Substitutions in an antibody Fv modelled against a biotin carboxyl carrier protein

The starting design is an antibody Fv that finds no well-defined position on its target, the biotin carboxyl carrier protein subunit of acetyl-CoA carboxylase from Gammaproteobacteria. All structures and effects on binding described here are computed, not measured.

Target: MELDISTHVSGQIWKLEVSEGEMVSKEQIICIVECMKMEIPIVAAESGHLKCWHVSEQDSVIEGQSIGVLVKGV

Starting design: VH: QVQLVQSGAEVKKPGASVKVSCKVSGYDFGDYNLHWVRQAPGKGLEWMGGFLPKIGKTIYAQKFQGRVTMTEDTSTDTAYMELSSLRSEDTAVYYCATFYVDEDDDSWSIPWGRGTLVTVSS VL: QSALTQPPSASGSPGQSVTISCTGTSSDVGGLASVSWYQQHPGKAPKLMIYEVSERPSGVPDRFSGSKSGNTASLTVSGLQAEDEADYYCSSIGDNNKDLVFGTGTKVTVL

This is the structural model for those sequences.
Amino acid sequence: MELDISTHVSGQIWKLEVSEGEMVSKEQIICIVECMKMEIPIVAAESGHLKCWHVSEQDSVIEGQSIGVLVKGV
Amino acid sequence: QVQLVQSGAEVKKPGASVKVSCKVSGYDFGDYNLHWVRQAPGKGLEWMGGFLPKIGKTIYAQKFQGRVTMTEDTSTDTAYMELSSLRSEDTAVYYCATFYVDEDDDSWSIPWGRGTLVTVSS
Amino acid sequence: QSALTQPPSASGSPGQSVTISCTGTSSDVGGLASVSWYQQHPGKAPKLMIYEVSERPSGVPDRFSGSKSGNTASLTVSGLQAEDEADYYCSSIGDNNKDLVFGTGTKVTVL
Repeated sequence: MELDISTHVSGQIWKLEVSEGEMVSKEQIICIVECMKMEIPIVAAESGHLKCWHVSEQDSVIEGQSIGVLVKGV
Repeated sequence: QVQLVQSGAEVKKPGASVKVSCKVSGYDFGDYNLHWVRQAPGKGLEWMGGFLPKIGKTIYAQKFQGRVTMTEDTSTDTAYMELSSLRSEDTAVYYCATFYVDEDDDSWSIPWGRGTLVTVSS
Repeated sequence: QSALTQPPSASGSPGQSVTISCTGTSSDVGGLASVSWYQQHPGKAPKLMIYEVSERPSGVPDRFSGSKSGNTASLTVSGLQAEDEADYYCSSIGDNNKDLVFGTGTKVTVL
């Protein structure tokens, strides 16, 4: 099952912590968004593999925007 | 329901290769990850690698890198694991297992094949 | 990547509880790493009992529970029954974020 990864804040992509094909655990920090000089973590909703990012570091994003895709499971 | 049917037992000599098959039914073959795990007699489970179709990648355990090849035939829903340069310590039961998530309650299921005994003897 | 460490055996009488440990490093068992537990009866394929540290698949009784503290995950089997006599293996994601790693296995005996 594929899950959308979205940001809950508007800002700029500061860091993408995982690469395509890497496994992630539920609640693992996978992306950091800079919002008003604060670093806001985006976490994996479920355990799985990162399929792809729709964004690159330094990209501007808005609240609710899809930024990537997670495939559930090991 | 998902079923994994593995090929029959094999007897091989040191230095040979073996190719084990795993036919999957009950889901679309390209939807779920498939893993190969082996178990030497009286020993524990050892992960060999996995096929991640939604990602488009096959990942091999470091220990087996260079000796194992995992392939898939989507027309027959069959996965294959080939292990080369066999040694006596490769004597083991070889399992395939697939990762399945129930869409109704998001619970995980990992059905396993019954295993394929590969015996390597001189 | 080393196997996750489990005690080689554990035992209990019917109705008692048995807890099996699974110890790794901060990158494989520690932190938020996903941990699964498998039960294997002799001559059979393994069966998933616990995933994501503490979740049970459909059909697994609630007397099987999982937890984690520091670098150690635990499987607890309460209300021990004869059919619980089996080998138990933990697994997690290895240090490279790609490999799966199994524990060394624990044989549970029901006395």

Residues are numbered sequentially along each chain. Each mutant is built on and compared with the incumbent, the best design so far, and its substitutions carry forward only if it takes that place.

(1) Heavy-chain F99M (CDR-H3) and light-chain L32T (CDR-L1) replace residues with no assignable contacts. Predicted binding is essentially unchanged, and the starting design stays. Light-chain T32 rests against target E27 without evident benefit, while heavy-chain M99 makes no consistent contact.

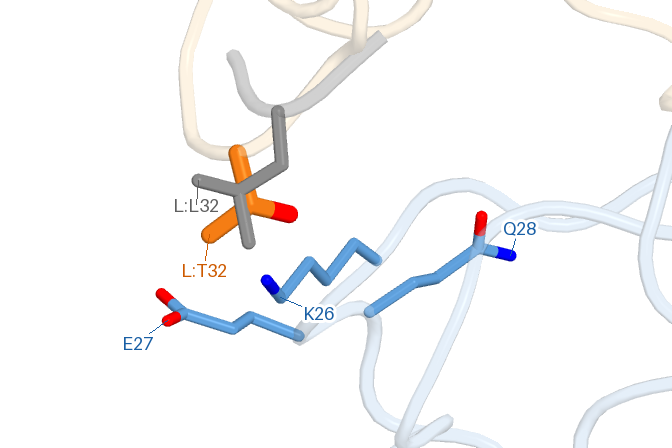
Light-chain L32T, with the old side chain gray, the new one orange, and target K26, E27 and Q28 blue. In every panel, a dashed line is a polar contact in that particular model; the description keeps to bonds found in a majority of the models.

(2) Heavy-chain K57R (CDR-H2) and light-chain L100P (CDR-L3) also alter residues without known partners. Predicted binding is weaker. The Fv still lacks a reliable placement, so contacts cannot explain the decline.

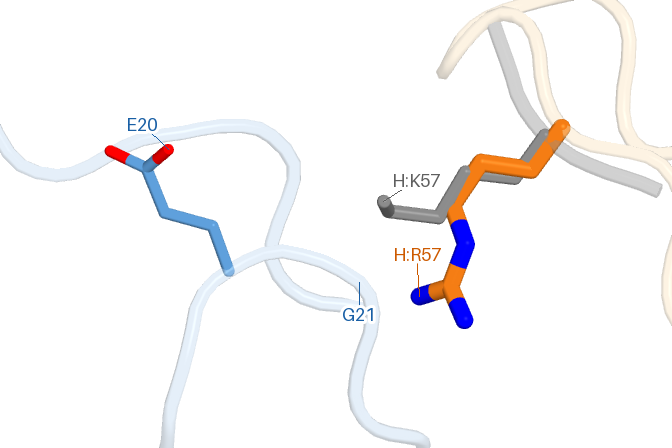
Heavy-chain K57R with target E20 and G21.

(3) Light-chain A33K/N97G changes CDR-L1 and CDR-L3, again where contacts are undefined. Predicted binding is far stronger, and this mutant becomes the incumbent. The Fv now docks, with light-chain K33 against target S25 and a backbone-to-backbone hydrogen bond joining light-chain G97 to M23 in a target strand. Lysine's reach and glycine's flexibility may both help, but their contributions are not separated.

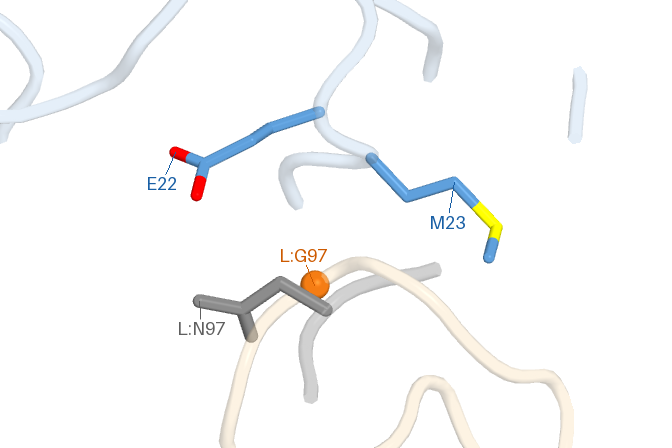
Light-chain N97G with target E22 and M23.

(4) Heavy-chain H35F/K54Y replaces a CDR-H1 histidine that hydrogen-bonds to the backbone of target V74 and a CDR-H2 lysine lying against target V71. The pair is computed to be unfavorable. Heavy-chain F35 only grazes V74, while Y54 meets target M1 and V71. The lost hydrogen bond may outweigh the added packing, which includes heavy-chain F99 with target M1 and K72.

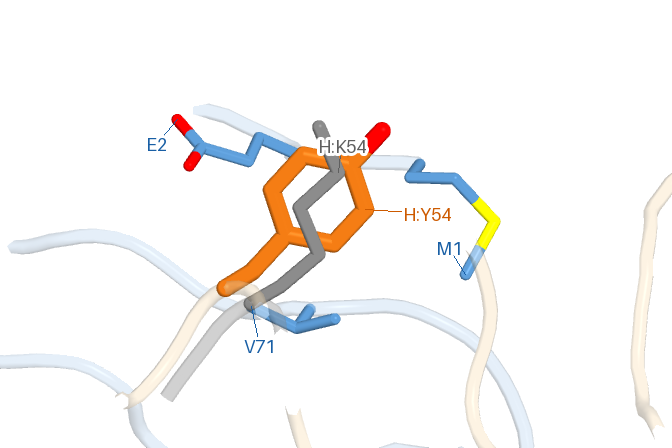
Heavy-chain K54Y with target M1, E2 and V71.

(5) Heavy-chain K54A shortens the side chain at target V71, and light-chain G97K enlarges the residue bonded to target M23. Predicted affinity is much lower. No dependable complex forms, perhaps because alanine cannot reach V71 or lysine fits poorly beside the target strand.

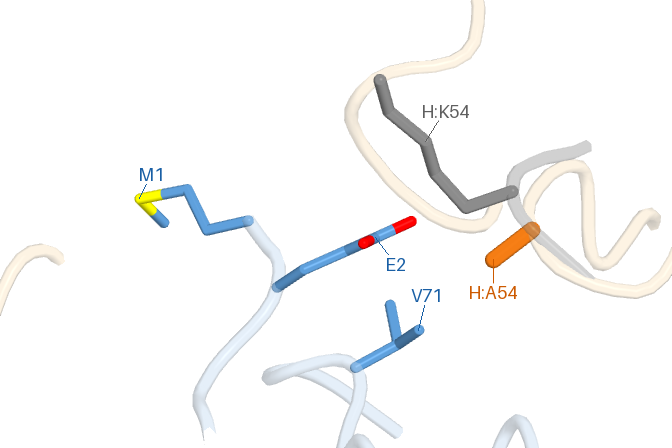
Heavy-chain K54A with target M1, E2 and V71.

(6) Heavy-chain F99P removes a ring lying against target G73 and V74, while light-chain G97N restores asparagine opposite target M23. This mutant is a poorer predicted binder. Light-chain N97 keeps the backbone bond and adds contact with target E22, so that bond does not require glycine. Heavy-chain P99 scarcely reaches V74, making lost aromatic packing a plausible cause.

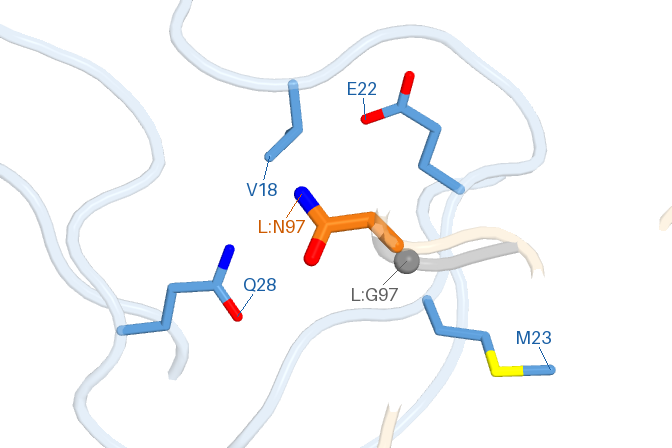
Light-chain G97N with target V18, E22, M23 and Q28.

(7) Heavy-chain F99R and light-chain L100M replace residues that both contact target V74, along with target G73 and M23, respectively. Together they are predicted to impair binding severely. The docking becomes uncertain, possibly because a charged arginine is ill suited to this nonpolar patch, although the methionine may contribute.

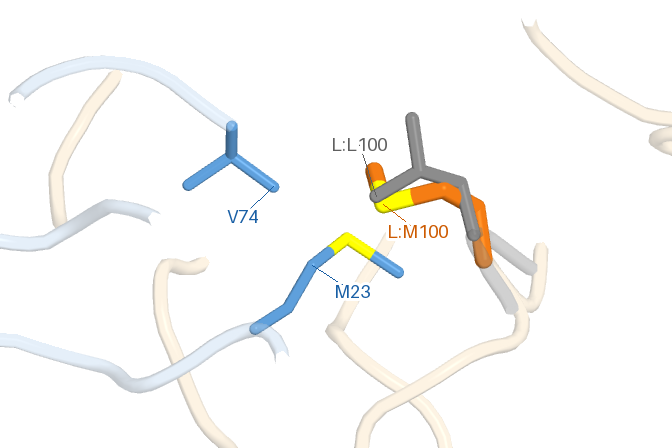
Light-chain L100M with target M23 and V74.

(8) Heavy-chain K54L, at target V71, accompanies light-chain S34A/D99T, where serine brushes target S25, S47 and V74 and aspartate brushes target M23. Predicted affinity is lower. Leucine and threonine keep the same partners, and alanine loses only the faint V74 contact. Heavy-chain N33 gains a hydrogen bond to target H49, and light-chain I93 reaches target V24. These contacts do not explain the decline.

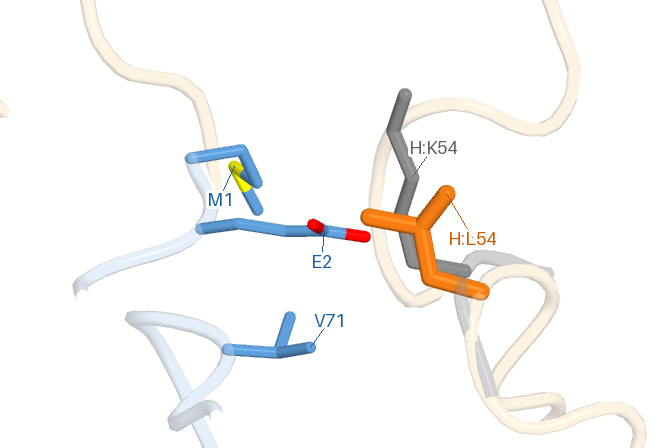
Heavy-chain K54L with target M1, E2 and V71.

(9) Heavy-chain K54F/D106K puts a ring at target V71 and reverses the charge of a CDR-H3 aspartate that forms a salt bridge with target K72 near target E46. Predicted binding is weaker. Heavy-chain F54 retains V71, but K106 has no stable partner. Losing the salt bridge may cost more than is gained by relieving repulsion from E46.

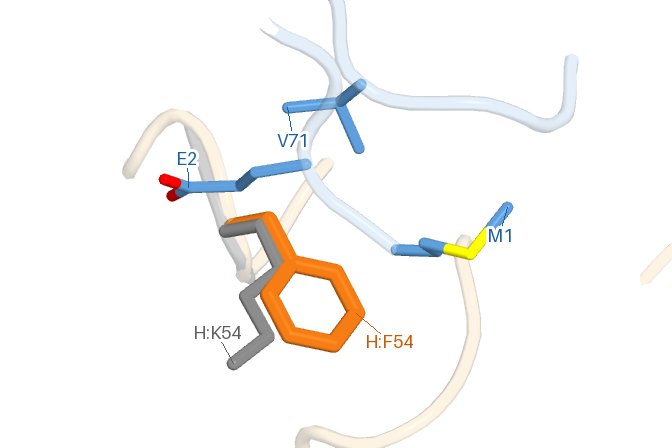
Heavy-chain K54F with target M1, E2 and V71.

(10) Heavy-chain D31I/F99Y alters a glancing contact with target M1 and the ring at target G73 and V74, while light-chain K33T shortens the residue at target S25. The combination is computed to be highly unfavorable. No clear binding mode remains; tyrosine's added hydroxyl or threonine's shorter reach could be responsible.

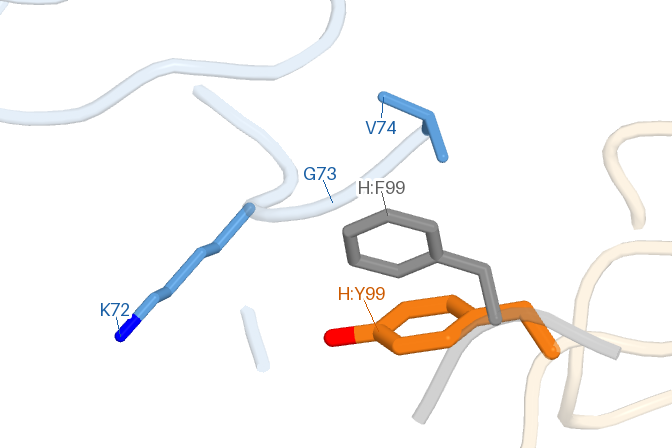
Heavy-chain F99Y with target K72, G73 and V74.

(11) Light-chain K98W/D99M replaces a lysine that skims target E22 and M23 and an aspartate that skims M23. Predicted binding is far weaker. Light-chain W98 lies against target G21 and E22, M99 remains marginal, and I93 trades target S25 for V24. Heavy-chain N33 gains a hydrogen bond to target H49. The contacts offer no clear cause, though large hydrophobic groups may suit this polar edge poorly.

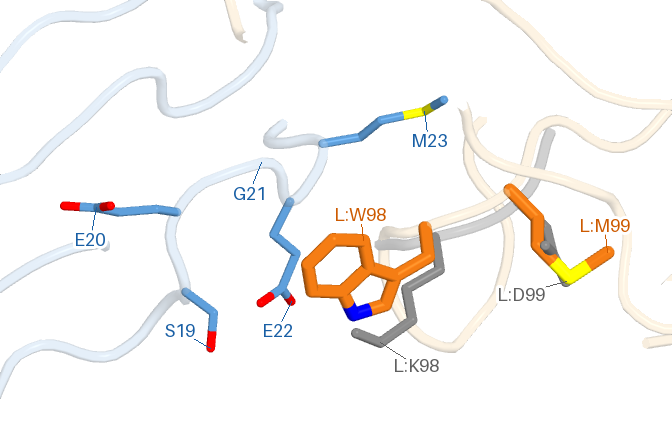
Light-chain K98W/D99M with target S19 through M23.

(12) Light-chain K33A/G97D/L100P changes the residues that respectively contact target S25, bond to target M23, and sit against target M23 and V74. The result is a much poorer predicted binder. It has no settled orientation, plausibly because several light-chain supports are disturbed at once.

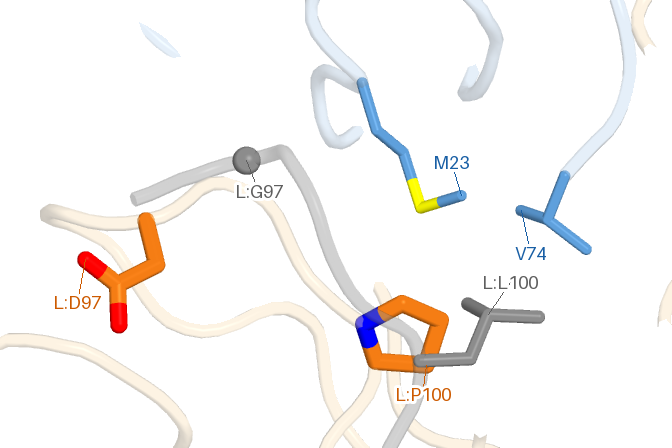
Light-chain G97D/L100P with target M23 and V74.

(13) Heavy-chain K54L, at target V71, is combined with light-chain K33A/G97N, which restores the starting residues opposite target S25 and M23. Predicted affinity is far lower. The docking is again undefined. Since light-chain N97 permits docking in mutant 6, losing light-chain K33 is a likely factor.

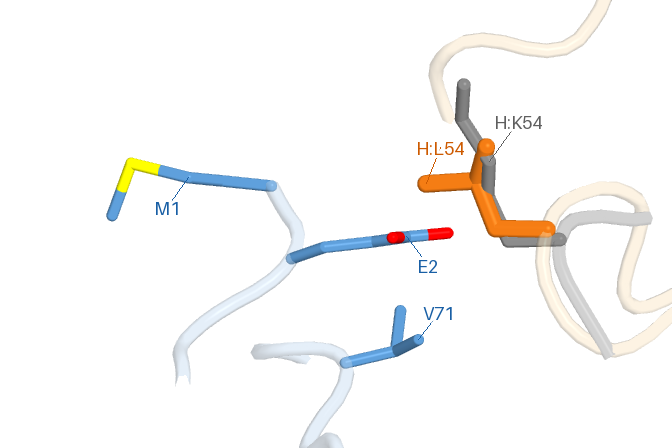
Heavy-chain K54L with target M1, E2 and V71.

(14) Heavy-chain K57N/E103V and light-chain D99M remove charges that only lightly contact target E20, M1 and M23, respectively. They are predicted to impair binding greatly. The Fv loses its defined placement, which such faint contacts do not explain; longer-range electrostatics or loop shape may matter.

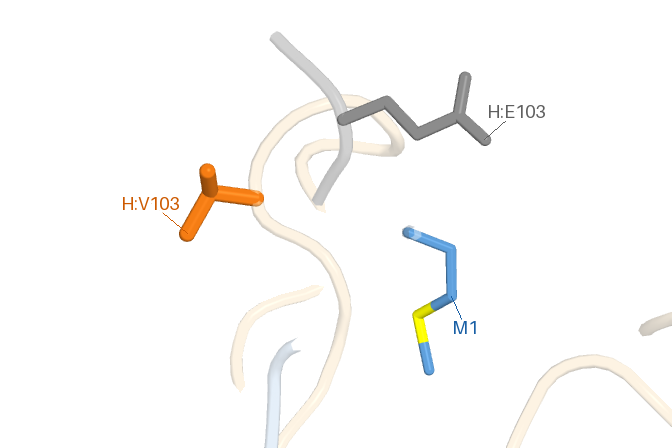
Heavy-chain E103V, overlaid on the incumbent's pose, with target M1.

(15) Heavy-chain L52Y/K54L changes the CDR-H2 residues at target H49 and V71, and light-chain L100I changes the leucine at target M23 and V74. Predicted affinity is higher, making this the incumbent. Heavy-chain Y52 and L54 keep their partners, light-chain I100 retains only M23, and heavy-chain K57 gains target G21. Tyrosine may offer histidine a broader face, and leucine is a natural match for valine. However, K54L also appears in the unfavorable mutants 8 and 13, and no substitution can be credited alone.

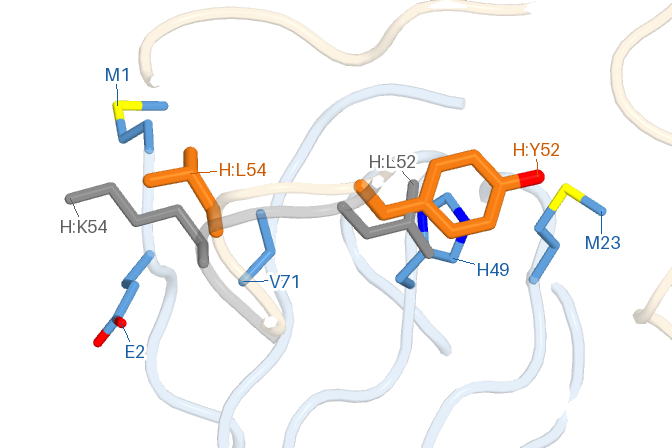
Heavy-chain L52Y/K54L with target M1, E2, M23, H49 and V71.

(16) Light-chain S34A/I93F/N96H replaces an isoleucine nestled against target M23, S25 and V74, a serine grazing target S25, S47 and V74, and an asparagine grazing target E22. Predicted binding is much weaker. No reliable complex emerges, perhaps because phenylalanine is too bulky for the space isoleucine fills.

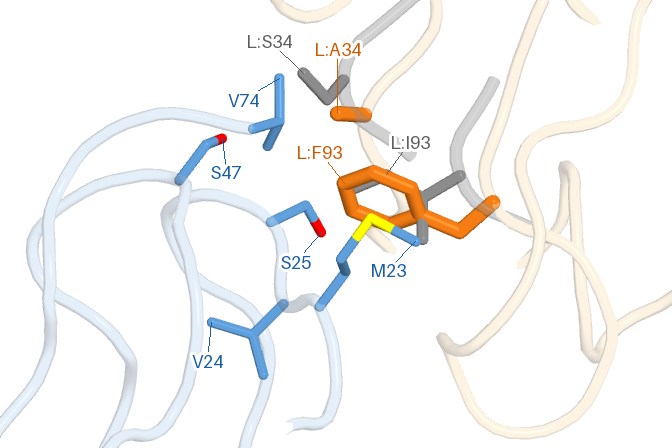
Light-chain S34A/I93F with target M23, V24, S25, S47 and V74.

(17) Light-chain V29G/S34A/D99T changes a CDR-L1 valine with no persistent target contact, the serine near target S25, S47 and V74, and the aspartate near target M23. The set is predicted to improve binding and is carried forward. Light-chain G29 stays out of contact, A34 brushes S25 and S47, and T99 brushes M23. Heavy-chain N33 shifts its hydrogen bond from the target G73 backbone to target H49. Heavy-chain I55 exchanges target V71 for G21, which heavy-chain K57 releases. Because S34A/D99T also occurs in mutant 8, the gain may depend on V29G reshaping the loop or on the substitutions inherited from mutant 15.

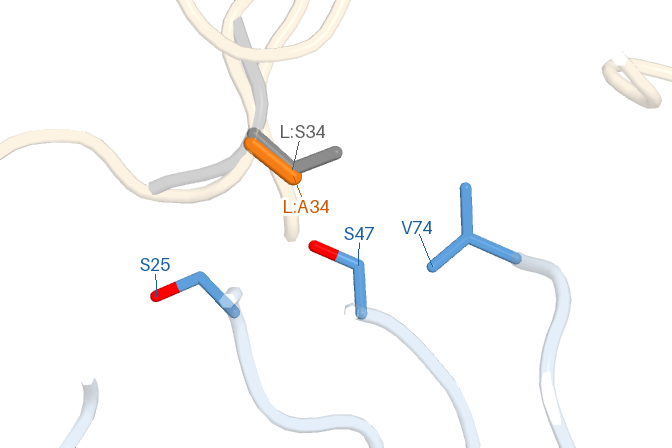
Light-chain S34A with target S25, S47 and V74.

(18) Heavy-chain Y52L/I55L replaces the tyrosine at target H49 and an isoleucine against target G21, H49 and K51, while light-chain N96P alters a slight contact with target E22. This is a far poorer predicted binder. Heavy-chain L52 keeps H49, L55 swaps G21 for target V71, and light-chain P96 still skims E22. New hydrogen bonds even link heavy-chain N33 to target G73 and light-chain G97 to E22. The contacts leave the result unexplained, though a lost aromatic face or proline's rigidity could contribute.

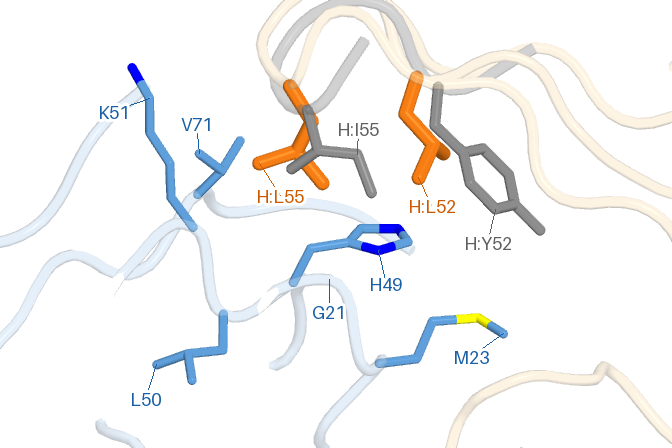
Heavy-chain Y52L/I55L with target G21, M23, H49, L50, K51 and V71.

The best design is mutant 17, carrying heavy-chain L52Y/K54L and light-chain V29G/A33K/S34A/N97G/D99T/L100I. Its predicted binding is far stronger than that of the starting design, and its interface is modelled with confidence.

Final design: VH: QVQLVQSGAEVKKPGASVKVSCKVSGYDFGDYNLHWVRQAPGKGLEWMGGFYPLIGKTIYAQKFQGRVTMTEDTSTDTAYMELSSLRSEDTAVYYCATFYVDEDDDSWSIPWGRGTLVTVSS VL: QSALTQPPSASGSPGQSVTISCTGTSSDGGGLKAVSWYQQHPGKAPKLMIYEVSERPSGVPDRFSGSKSGNTASLTVSGLQAEDEADYYCSSIGDNGKTIVFGTGTKVTVL

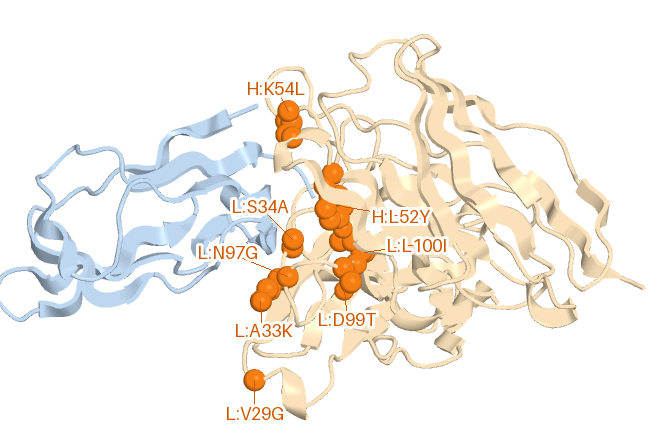
The final complex, with the target pale blue, the binder pale orange, and side chains that differ from the start as orange spheres.

The predictions favor a binder that covers the target's G21–S25 stretch, H49 and the C-terminal V71–V74, although preferences at single positions are inferred from grouped substitutions. On the light-chain side, they favor a long K33 against target S25, a small G97 pairing with the target M23 backbone, and branched aliphatic I93 and I100 around M23, with I93 also meeting target V24 and V74. Light-chain E52 adds a hydrogen bond to target S47.

On the heavy-chain side, they favor polar N33 and H35 for hydrogen bonds to target H49 and the V74 backbone, aromatic Y52 against H49, aliphatic L54 at target V71, and I55 across target G21, H49 and K51. An acidic CDR-H3 residue, heavy-chain E103 in the final design, pairs with target K72 despite the nearby target E46.

The predictions disfavor combinations that shorten light-chain K33, enlarge light-chain G97 or I93, put proline in CDR-L3, replace heavy-chain H35 or F99 in the docked Fv, or exchange peripheral charges for large hydrophobic side chains.